Side-chain swaps in a nanobody against a DUF5753 domain-containing protein

The target is a DUF5753 domain-containing protein from Nonomuraea, or possibly one domain of it: MDRAEQDGYFGGMVMLGCDLDALRVMFPGWSFFVSDEGVFYATRRGAQLSYAEIAAGLHQTVSGDDPATIAAALQDQARMAVMA

The starting nanobody, numbered sequentially along its chain, is: QVQLQESGGGLVQAGGSLRLSCAASGRTSSIIATGWYRQAPGKEREFVATITFLGWTLYADSVKGRFTISRDNAKNTVYLQMNSLKPEDTAVYYCAAITRFPPGGGVRSADSYQYWGQGTQVTVSS

Backbone model:
């Protein structure tokens, strides 16, 4: 499967839906939505972060203007959680 | 602690193709995303394409359908396949890597990238 085909904005609805489904599969600990303005949001599922986790740089919610930005941000969040 | 080396630039006629390579060394396991930027004489550096570690891609509108970014994890190398080249694609092409994602950052923003290669010249003649 060529992931390069999932990067383009075309027609809006079909590509957006595929991007969200892929994000949900890759990051099952996060809940995803897109705002009216097209901003992607991801919020952690489950219990709130501890003060120690927040101090280590973990965020309850991340956002970005495109799916690649969200995926990069979530990958970094996962790395920080392991190192914390 | 990441080093990036571009290769594959050169002179090509309009309509032709080139493949750029970006070889990464050092702490390559810290790379979150690798992107390509270009800078033409007298112009600001502009985003071309990026690929994240997990394979998500994004392209500038000006190159969609003509350029393809890909990654070979075994070689720690990212490629930019450039097809249907135009004279306006003439620029120095820079490889860049994100190793830490800044708050409010984006893969389109050059400020999100911590490591940069020295660049490779691409010249497209008519």
């Amino acid at each position: 499967m060529d992931r390069a085909e999932q990067d383009g904005y075309f027609g809006g609805m079909v590509m957006l839906g595929c991007d969200l489904d892929a994000l949900r599969v890759m990051f099952p600990g996060w809940s995803f939505f897109v705002s009216d303005e097209g901003v992607f949001y991801a919020t952690r599922r489950g219990a709130q972060l501890s003060y120690a986790e927040i101090a280590a740089g973990l965020h309850q919610t991340v956002s970005g203007d495109d799916p690649a930005t969200i995926a990069a941000a979530l990958q970094d969040q996962a790395r920080m959680a392991v190192m914390a | 602690q990441v080093q990036l080396q571009e290769s594959g630039g050169g002179l090509v006629q309009a309509g032709g193709s080139l493949r750029l390579s970006c070889a990464a060394s050092g702490r390559t396991s810290s790379i979150i995303a690798t992107g390509w930027y270009r800078q033409a004489p007298g112009k600001e550096r502009e985003f071309v394409a990026t690929i994240t570690f997990l394979g998500w891609t994004l392209y500038a509108d000006s190159v969609k359908g003509r350029f393809t970014i890909s990654r070979d994890n075994a070689k720690n190398t990212v490629y930019l396949q450039m097809n249907s080249l135009k004279p306006e694609d003439t620029a120095v092409y820079y490889c860049a890597a994100i190793t830490r994602f800044p708050p409010g950052g984006g893969v389109r923003s050059a400020d999100s990238y911590q490591y940069w290669g020295q660049g490779t010249q691409v010249t497209v003649s008519s």

All structures here are predicted, and the binding outcomes are computed from their interfaces rather than measured.

The first mutant, G106Q in the binder's CDR3, is predicted to bind far worse than the starting design. Gly106 only grazes target Thr69, and with glutamine there the nanobody has no reliable placement on the target. A long side chain may be hard to fit at this point in the loop.

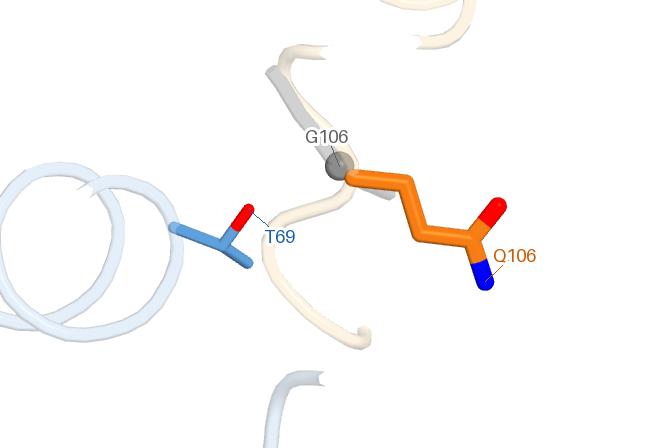
G106Q is laid onto the earlier design's pose near target Thr69, with the old side chain gray, the new one orange and the target's residues blue. Only one of the repeated predictions is pictured each time, with dashes for its possible hydrogen bonds; the text goes by what most predictions agree on, which may be fewer bonds.

The CDR1 swap I32L is predicted to be harmless but brings no gain, so the starting design stays. Ile32 rests against Ala72, Gln75 and Asp76 on a target helix, and leucine keeps Gln75 and Asp76 while losing Ala72. An aliphatic side chain of the same size seems to serve about equally well.

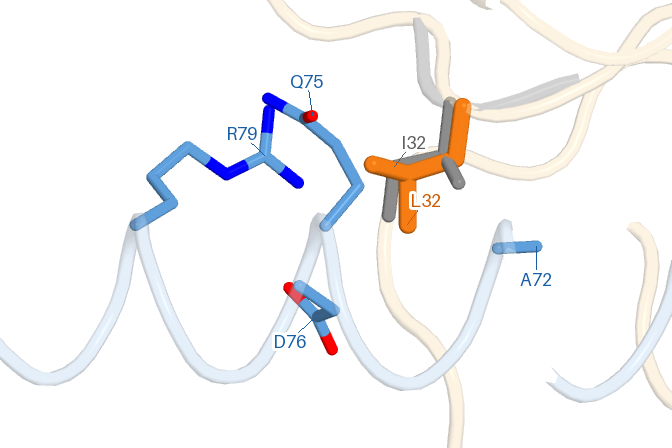
I32L is shown beside target Ala72, Gln75, Asp76 and Arg79.

Combining I32Y with F101A in CDR3 gives a predicted loss. The binder's Phe101 normally lies across target Thr69, Ala72, Ala73 and Asp76, next to Ile32's patch, and its backbone hydrogen-bonds to Asp76. The mutant cannot be placed with confidence. Removing the ring at 101, adding bulk at 32, or both could be responsible.

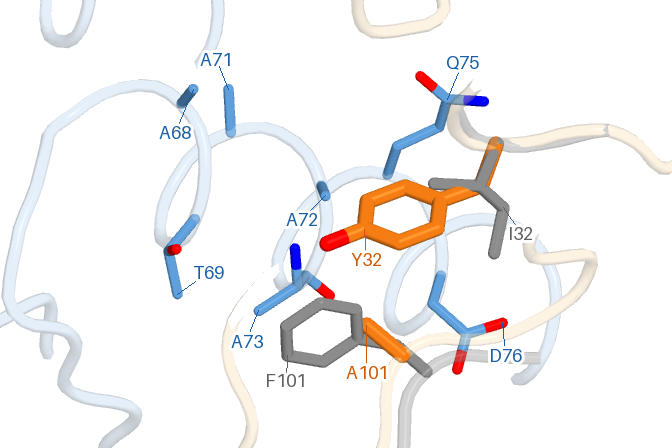
I32Y and F101A are laid onto the earlier design's pose, near target Thr69, Ala72, Ala73, Gln75 and Asp76.

F101P alone also underperforms the starting design in silico, and its binding geometry is uncertain. Proline lacks the broad ring that covers the target's Ala72 and Ala73. It also restricts the backbone and has no amide hydrogen, so it may disturb the hydrogen bond to target Asp76 as well.

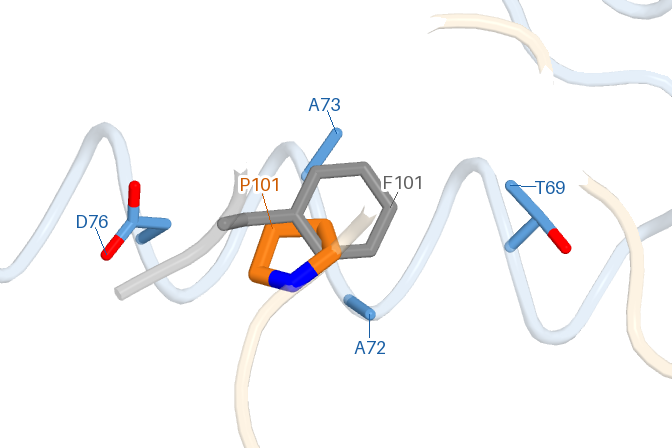
F101P is shown with target Thr69, Ala72, Ala73 and Asp76.

A mutant with S30Y in CDR1 and V107Y in CDR3 is far inferior by the score. In the starting design, the backbone of Ser30 hydrogen-bonds to target Arg79, while Val107 sits against target Ala68 and bonds through its backbone to Thr69. No dependable pose emerges with the two tyrosines. Crowding against the helix is plausible, but the effects of the swaps cannot be separated.

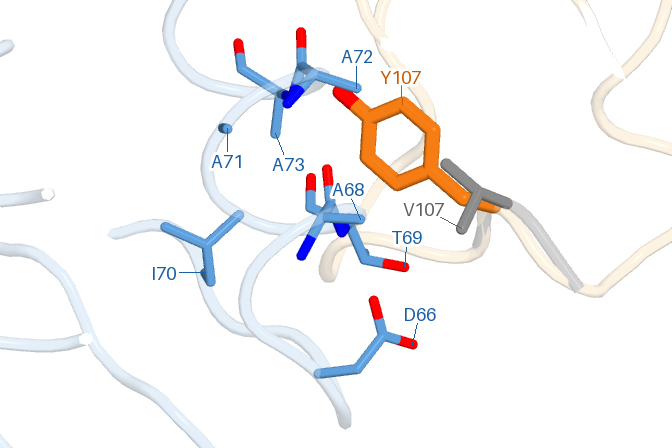
V107Y is laid onto the earlier design's pose, near target Asp66, Ala68, Thr69 and Ala72.

Together, I32V and F101H are predicted to be harmful. The original side chains share the target surface around Ala72 and Asp76, and the mutant has no well-defined position there. Valine is shorter than isoleucine and histidine more polar than phenylalanine, so either might reduce the nonpolar cover over this helix.

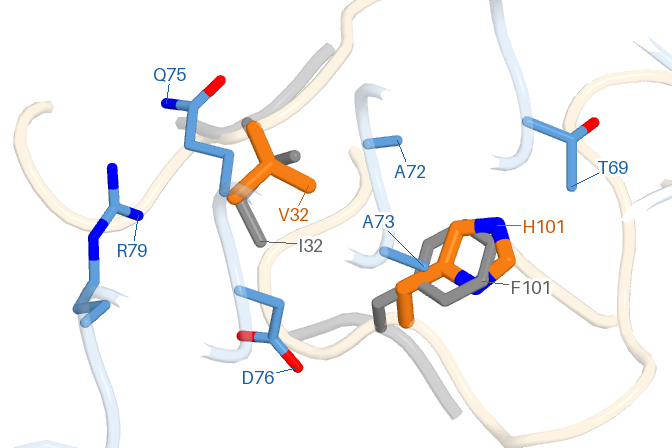
F101H and I32V are shown with target Thr69, Ala72, Ala73, Gln75, Asp76 and Arg79.

G106S yields a predicted gain and becomes the best design so far. Where glycine only skims target Thr69, serine lightly touches both Asp66 and Thr69. Elsewhere, the binder's Val107 now settles against Thr69, and the backbone of its Ile31 gains a hydrogen bond to target Arg79. Serine may steady the loop while being small enough to fit where glutamine apparently does not.

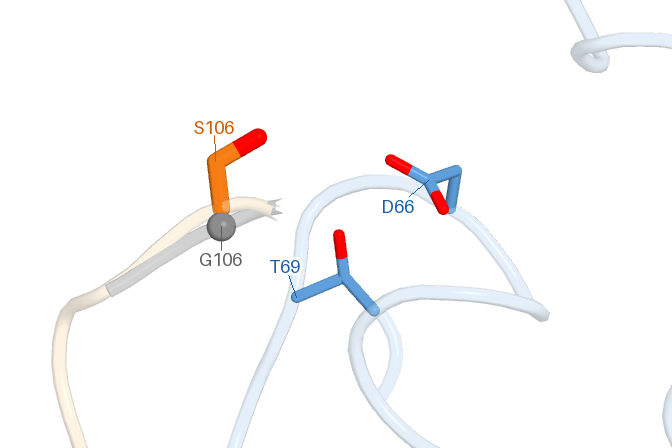
G106S is shown beside target Asp66 and Thr69.

With Ser106 carried forward, I32N is predicted to bind worse. Asparagine hydrogen-bonds to target Asp76 and Arg79 and still lies against Asp76, but it gives up isoleucine's packing with Ala72 and Gln75. The binder's Pro103 also loses contact with target His59. The new bonds probably fail to repay the lost packing and the cost of taking an amide out of water.

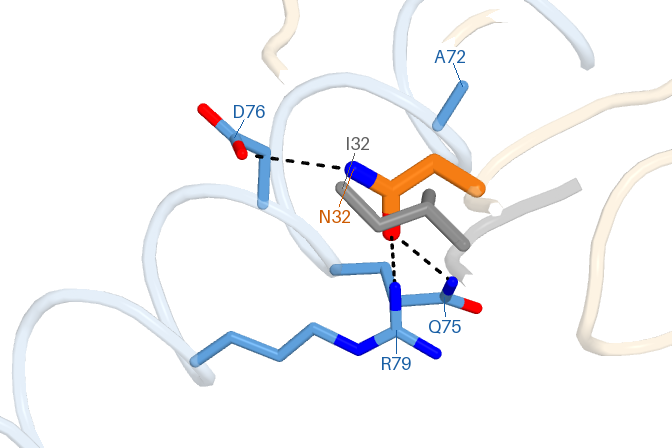
I32N is shown with target Ala72, Gln75, Asp76 and Arg79.

Pairing S30I with the CDR3 swap G105W is neutral by the score, and neither is kept. Ile30 makes no lasting contact, and the backbone hydrogen bonds from binder residues 29, 30 and 31 to target Arg79 disappear. Trp105, despite its size, only brushes target Thr69, as glycine does. Unless the swaps offset each other, those bonds to Arg79 appear to contribute little.

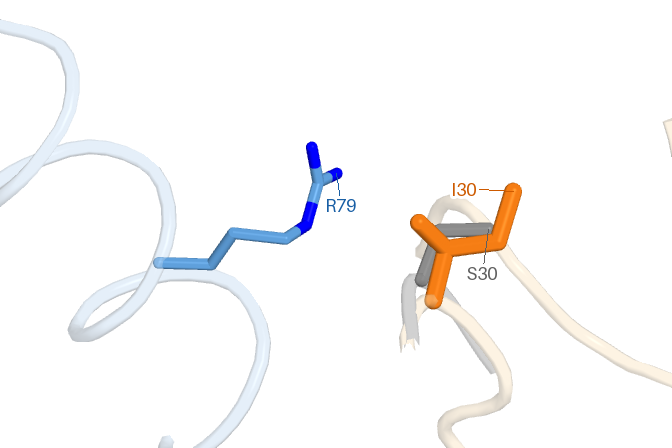
S30I is shown near target Arg79.

A large predicted loss follows when I32R is combined with L58R in CDR2. Ile32 lies on the target helix near Asp76 and Leu58 against target Asp66, so positive charges might seem complementary, yet the mutant finds no convincing pose. Arginine's length or the loss of nonpolar surface may outweigh any attraction, though neither swap can be singled out.

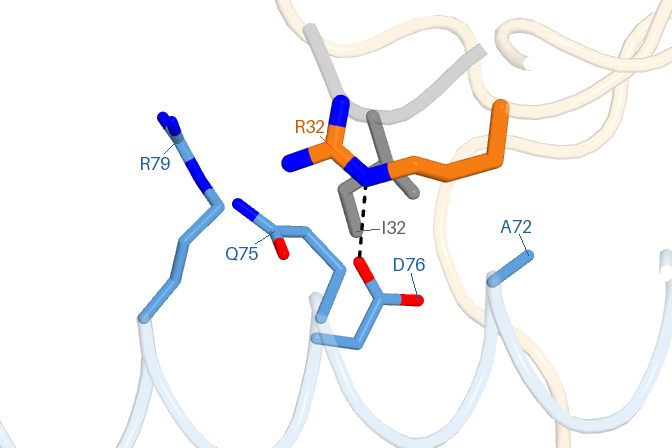
I32R is shown with target Ala72, Gln75, Asp76 and Arg79.

The mutant carrying F53S in CDR2 and G105S outperforms the best design so far in silico, and both swaps are kept alongside Ser106. Phe53 makes only glancing contact with target Gln75 in the preceding design, whereas Ser53 hydrogen-bonds to it. Position 105 remains at the fringe of target Thr69. A small hydroxyl may suit the glutamine amide better than a little-used ring does, but Ser105 could also contribute through the shape of CDR3.

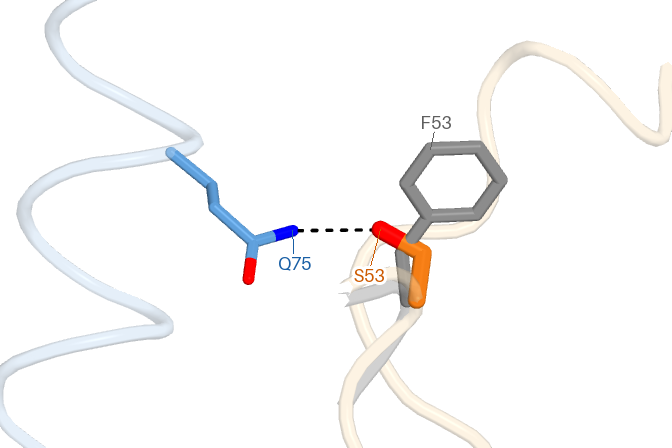
F53S is shown beside target Gln75.

Adding W56F and L58K, both in CDR2, gives a further predicted gain, and this mutant becomes the best design so far. Like tryptophan, Phe56 lies on the nonpolar patch formed by target Ala22, Leu23, Ala68 and Ala71, though it trades contact with Pro67 for Met26. Lys58 rests against target Asp66 as leucine does, and the binder's Arg108 gains a salt bridge to target Asp65. Lysine's charge plausibly suits this acidic loop, although this comparison alone cannot assign the credit.

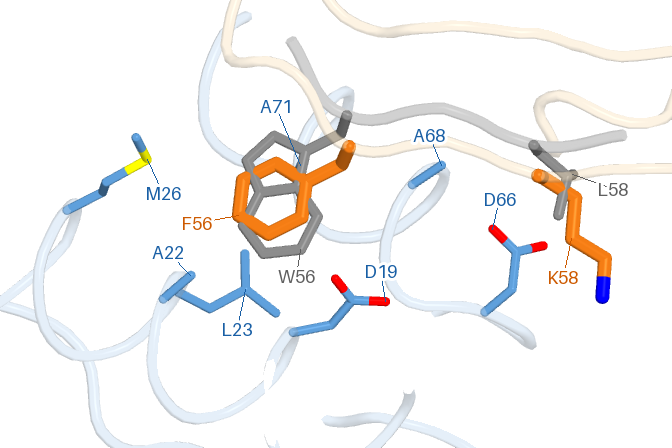
W56F and L58K are shown with target Asp19, Ala22, Leu23, Met26, Asp66, Ala68 and Ala71.

F56L with F101P is predicted to bind far worse than this new design. Leu56 still reaches target Leu23, Met26 and Ala68, but no longer Ala22 or Ala71. Pro101 retains only its contact with target Asp76, without the backbone hydrogen bond. The nanobody shifts on the target, and its Pro103 leaves target His59. Packing thins at both sites, and the earlier loss with F101P alone suggests that proline accounts for at least part of the decline.

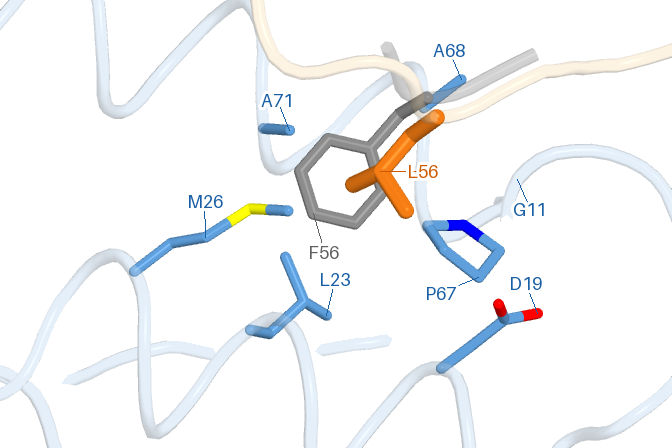
F56L is shown near target Asp19, Leu23, Met26, Pro67, Ala68 and Ala71.

The combination of F56I and F101Y is likewise far inferior by the score. Ile56 keeps target Leu23 and Ala68 and picks up Asp19 and Pro67, but loses Ala22, Met26 and Ala71. Tyr101 reproduces the contacts of phenylalanine. Isoleucine may cover the nonpolar patch less well than a ring, but the more visible change is not necessarily the cause.

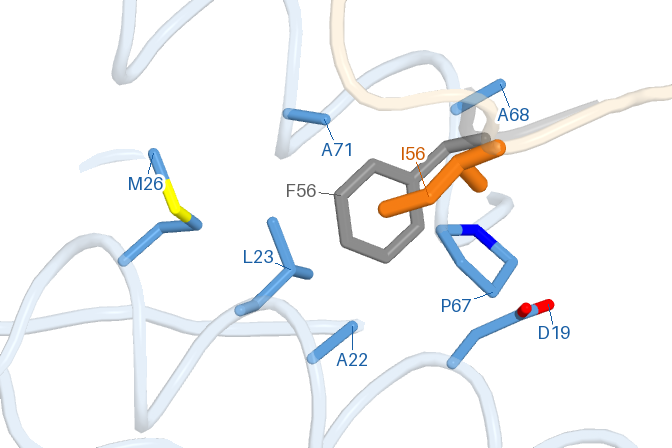
F56I is shown with target Asp19, Ala22, Leu23, Met26, Pro67, Ala68 and Ala71.

Restoring tryptophan with F56W leaves predicted binding about the same, so Phe56 stays. Trp56 touches the same target residues as phenylalanine and adds Pro67. Either ring therefore seems to suit the patch, which points to L58K as the likelier source of the gain when positions 56 and 58 change together.

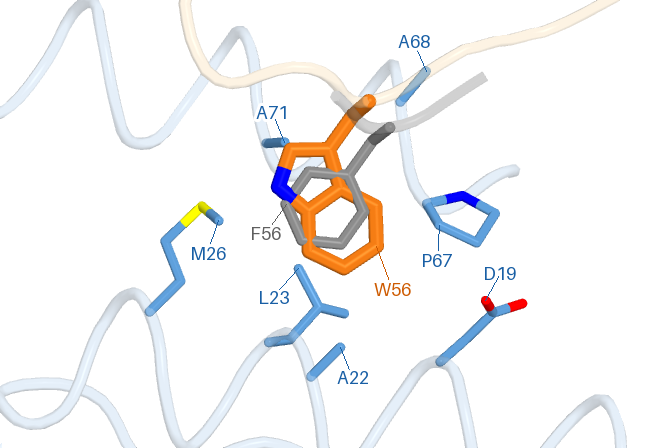
F56W is shown against target Asp19, Ala22, Leu23, Met26, Pro67, Ala68 and Ala71.

On its own, F101Y is predicted to be very harmful. Tyrosine preserves the packing against target Thr69, Ala72, Ala73 and Asp76, along with the backbone hydrogen bond, while the binder's Leu54 loses contact with target Gln75. These contacts do not readily explain so large a loss, though the added hydroxyl may be poorly accommodated. This swap could suffice to explain the result with F56I, so the effect of Ile56 remains unresolved.

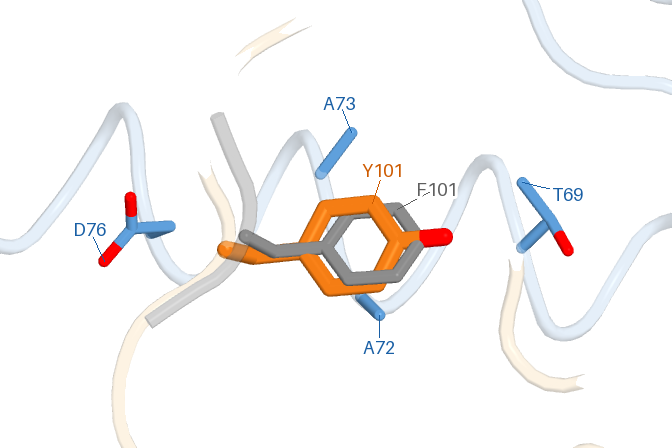
F101Y is shown with target Thr69, Ala72, Ala73 and Asp76.

V107E underperforms the best design so far by a wide margin in silico. Glutamate stays against target Thr69 and hydrogen-bonds to its backbone and side chain, but it loses valine's contact with Ala68 and brings a negative charge close to Asp66. The binder's Lys58 gains a salt bridge to Asp66 and a hydrogen bond to Thr69, while its Arg108 loses the bridge to target Asp65. Repulsion and the lost contacts probably outweigh the added polar bonds.

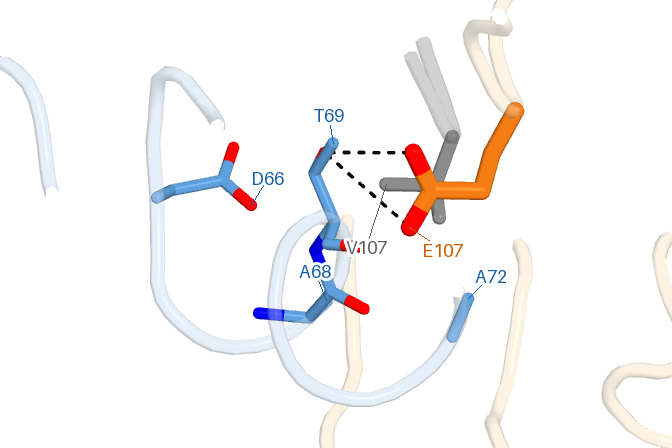
V107E is shown beside target Asp66, Ala68, Thr69 and Ala72.

V107R, which introduces the opposite charge, also produces a large predicted loss. Valine's close fit against target Ala68 and Thr69 gives way to a complex with no trustworthy pose. Since both charges fare badly, as does the earlier mutant containing Tyr107, the position seems to call for a compact nonpolar side chain.

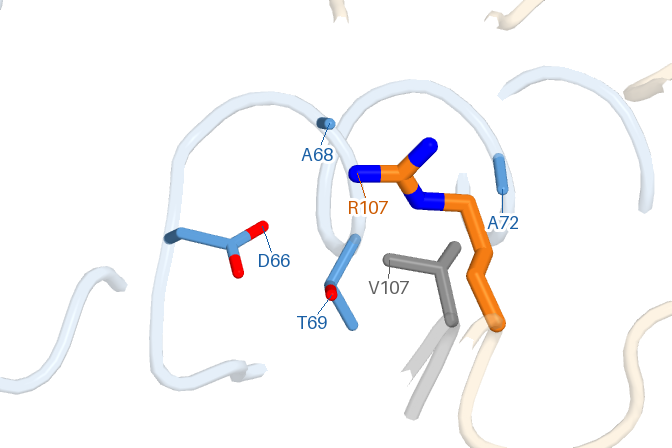
V107R is shown beside target Asp66, Ala68, Thr69 and Ala72.

The best design overall carries F53S, W56F, L58K, G105S and G106S. It is predicted to bind far better than the starting design, and its interface is modelled with moderate confidence. Its sequence is: QVQLQESGGGLVQAGGSLRLSCAASGRTSSIIATGWYRQAPGKEREFVATITSLGFTKYADSVKGRFTISRDNAKNTVYLQMNSLKPEDTAVYYCAAITRFPPGSSVRSADSYQYWGQGTQVTVSS

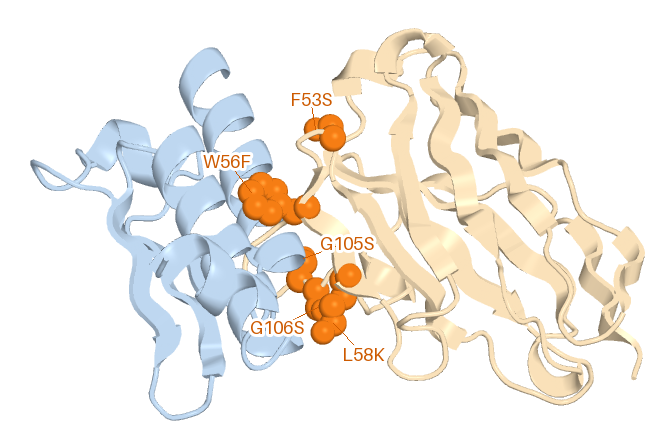
The whole final complex is shown with the target pale blue, the binder pale orange and the side chains that differ from the start as orange spheres.

The predictions favor a binder that covers the target's alanine-rich helical surface with well-fitted nonpolar side chains. Binder position 101 does best with phenylalanine, lying over target Ala72 and Ala73 with its backbone bonded to Asp76. Position 107 favors valine against target Ala68 and Thr69, and position 32 accepts isoleucine or leucine. At position 56, either phenylalanine or tryptophan serves on the patch around target Leu23 and Ala68. The binder's Thr52, Leu54 and Pro103 extend the interface, although their preferences are untested.

Around this core, the predictions favor a few polar residues on the binder: serine at 106, serines at 53 and 105 taken as a pair, with Ser53 bonded to target Gln75, and Lys58 and Arg108 facing the target's Asp66 and Asp65. They argue against glutamine at 106, either charge at 107, asparagine at 32, and proline or even tyrosine at 101. Extra hydrogen bonds bring no predicted benefit in the mutants that give up nonpolar packing to make them.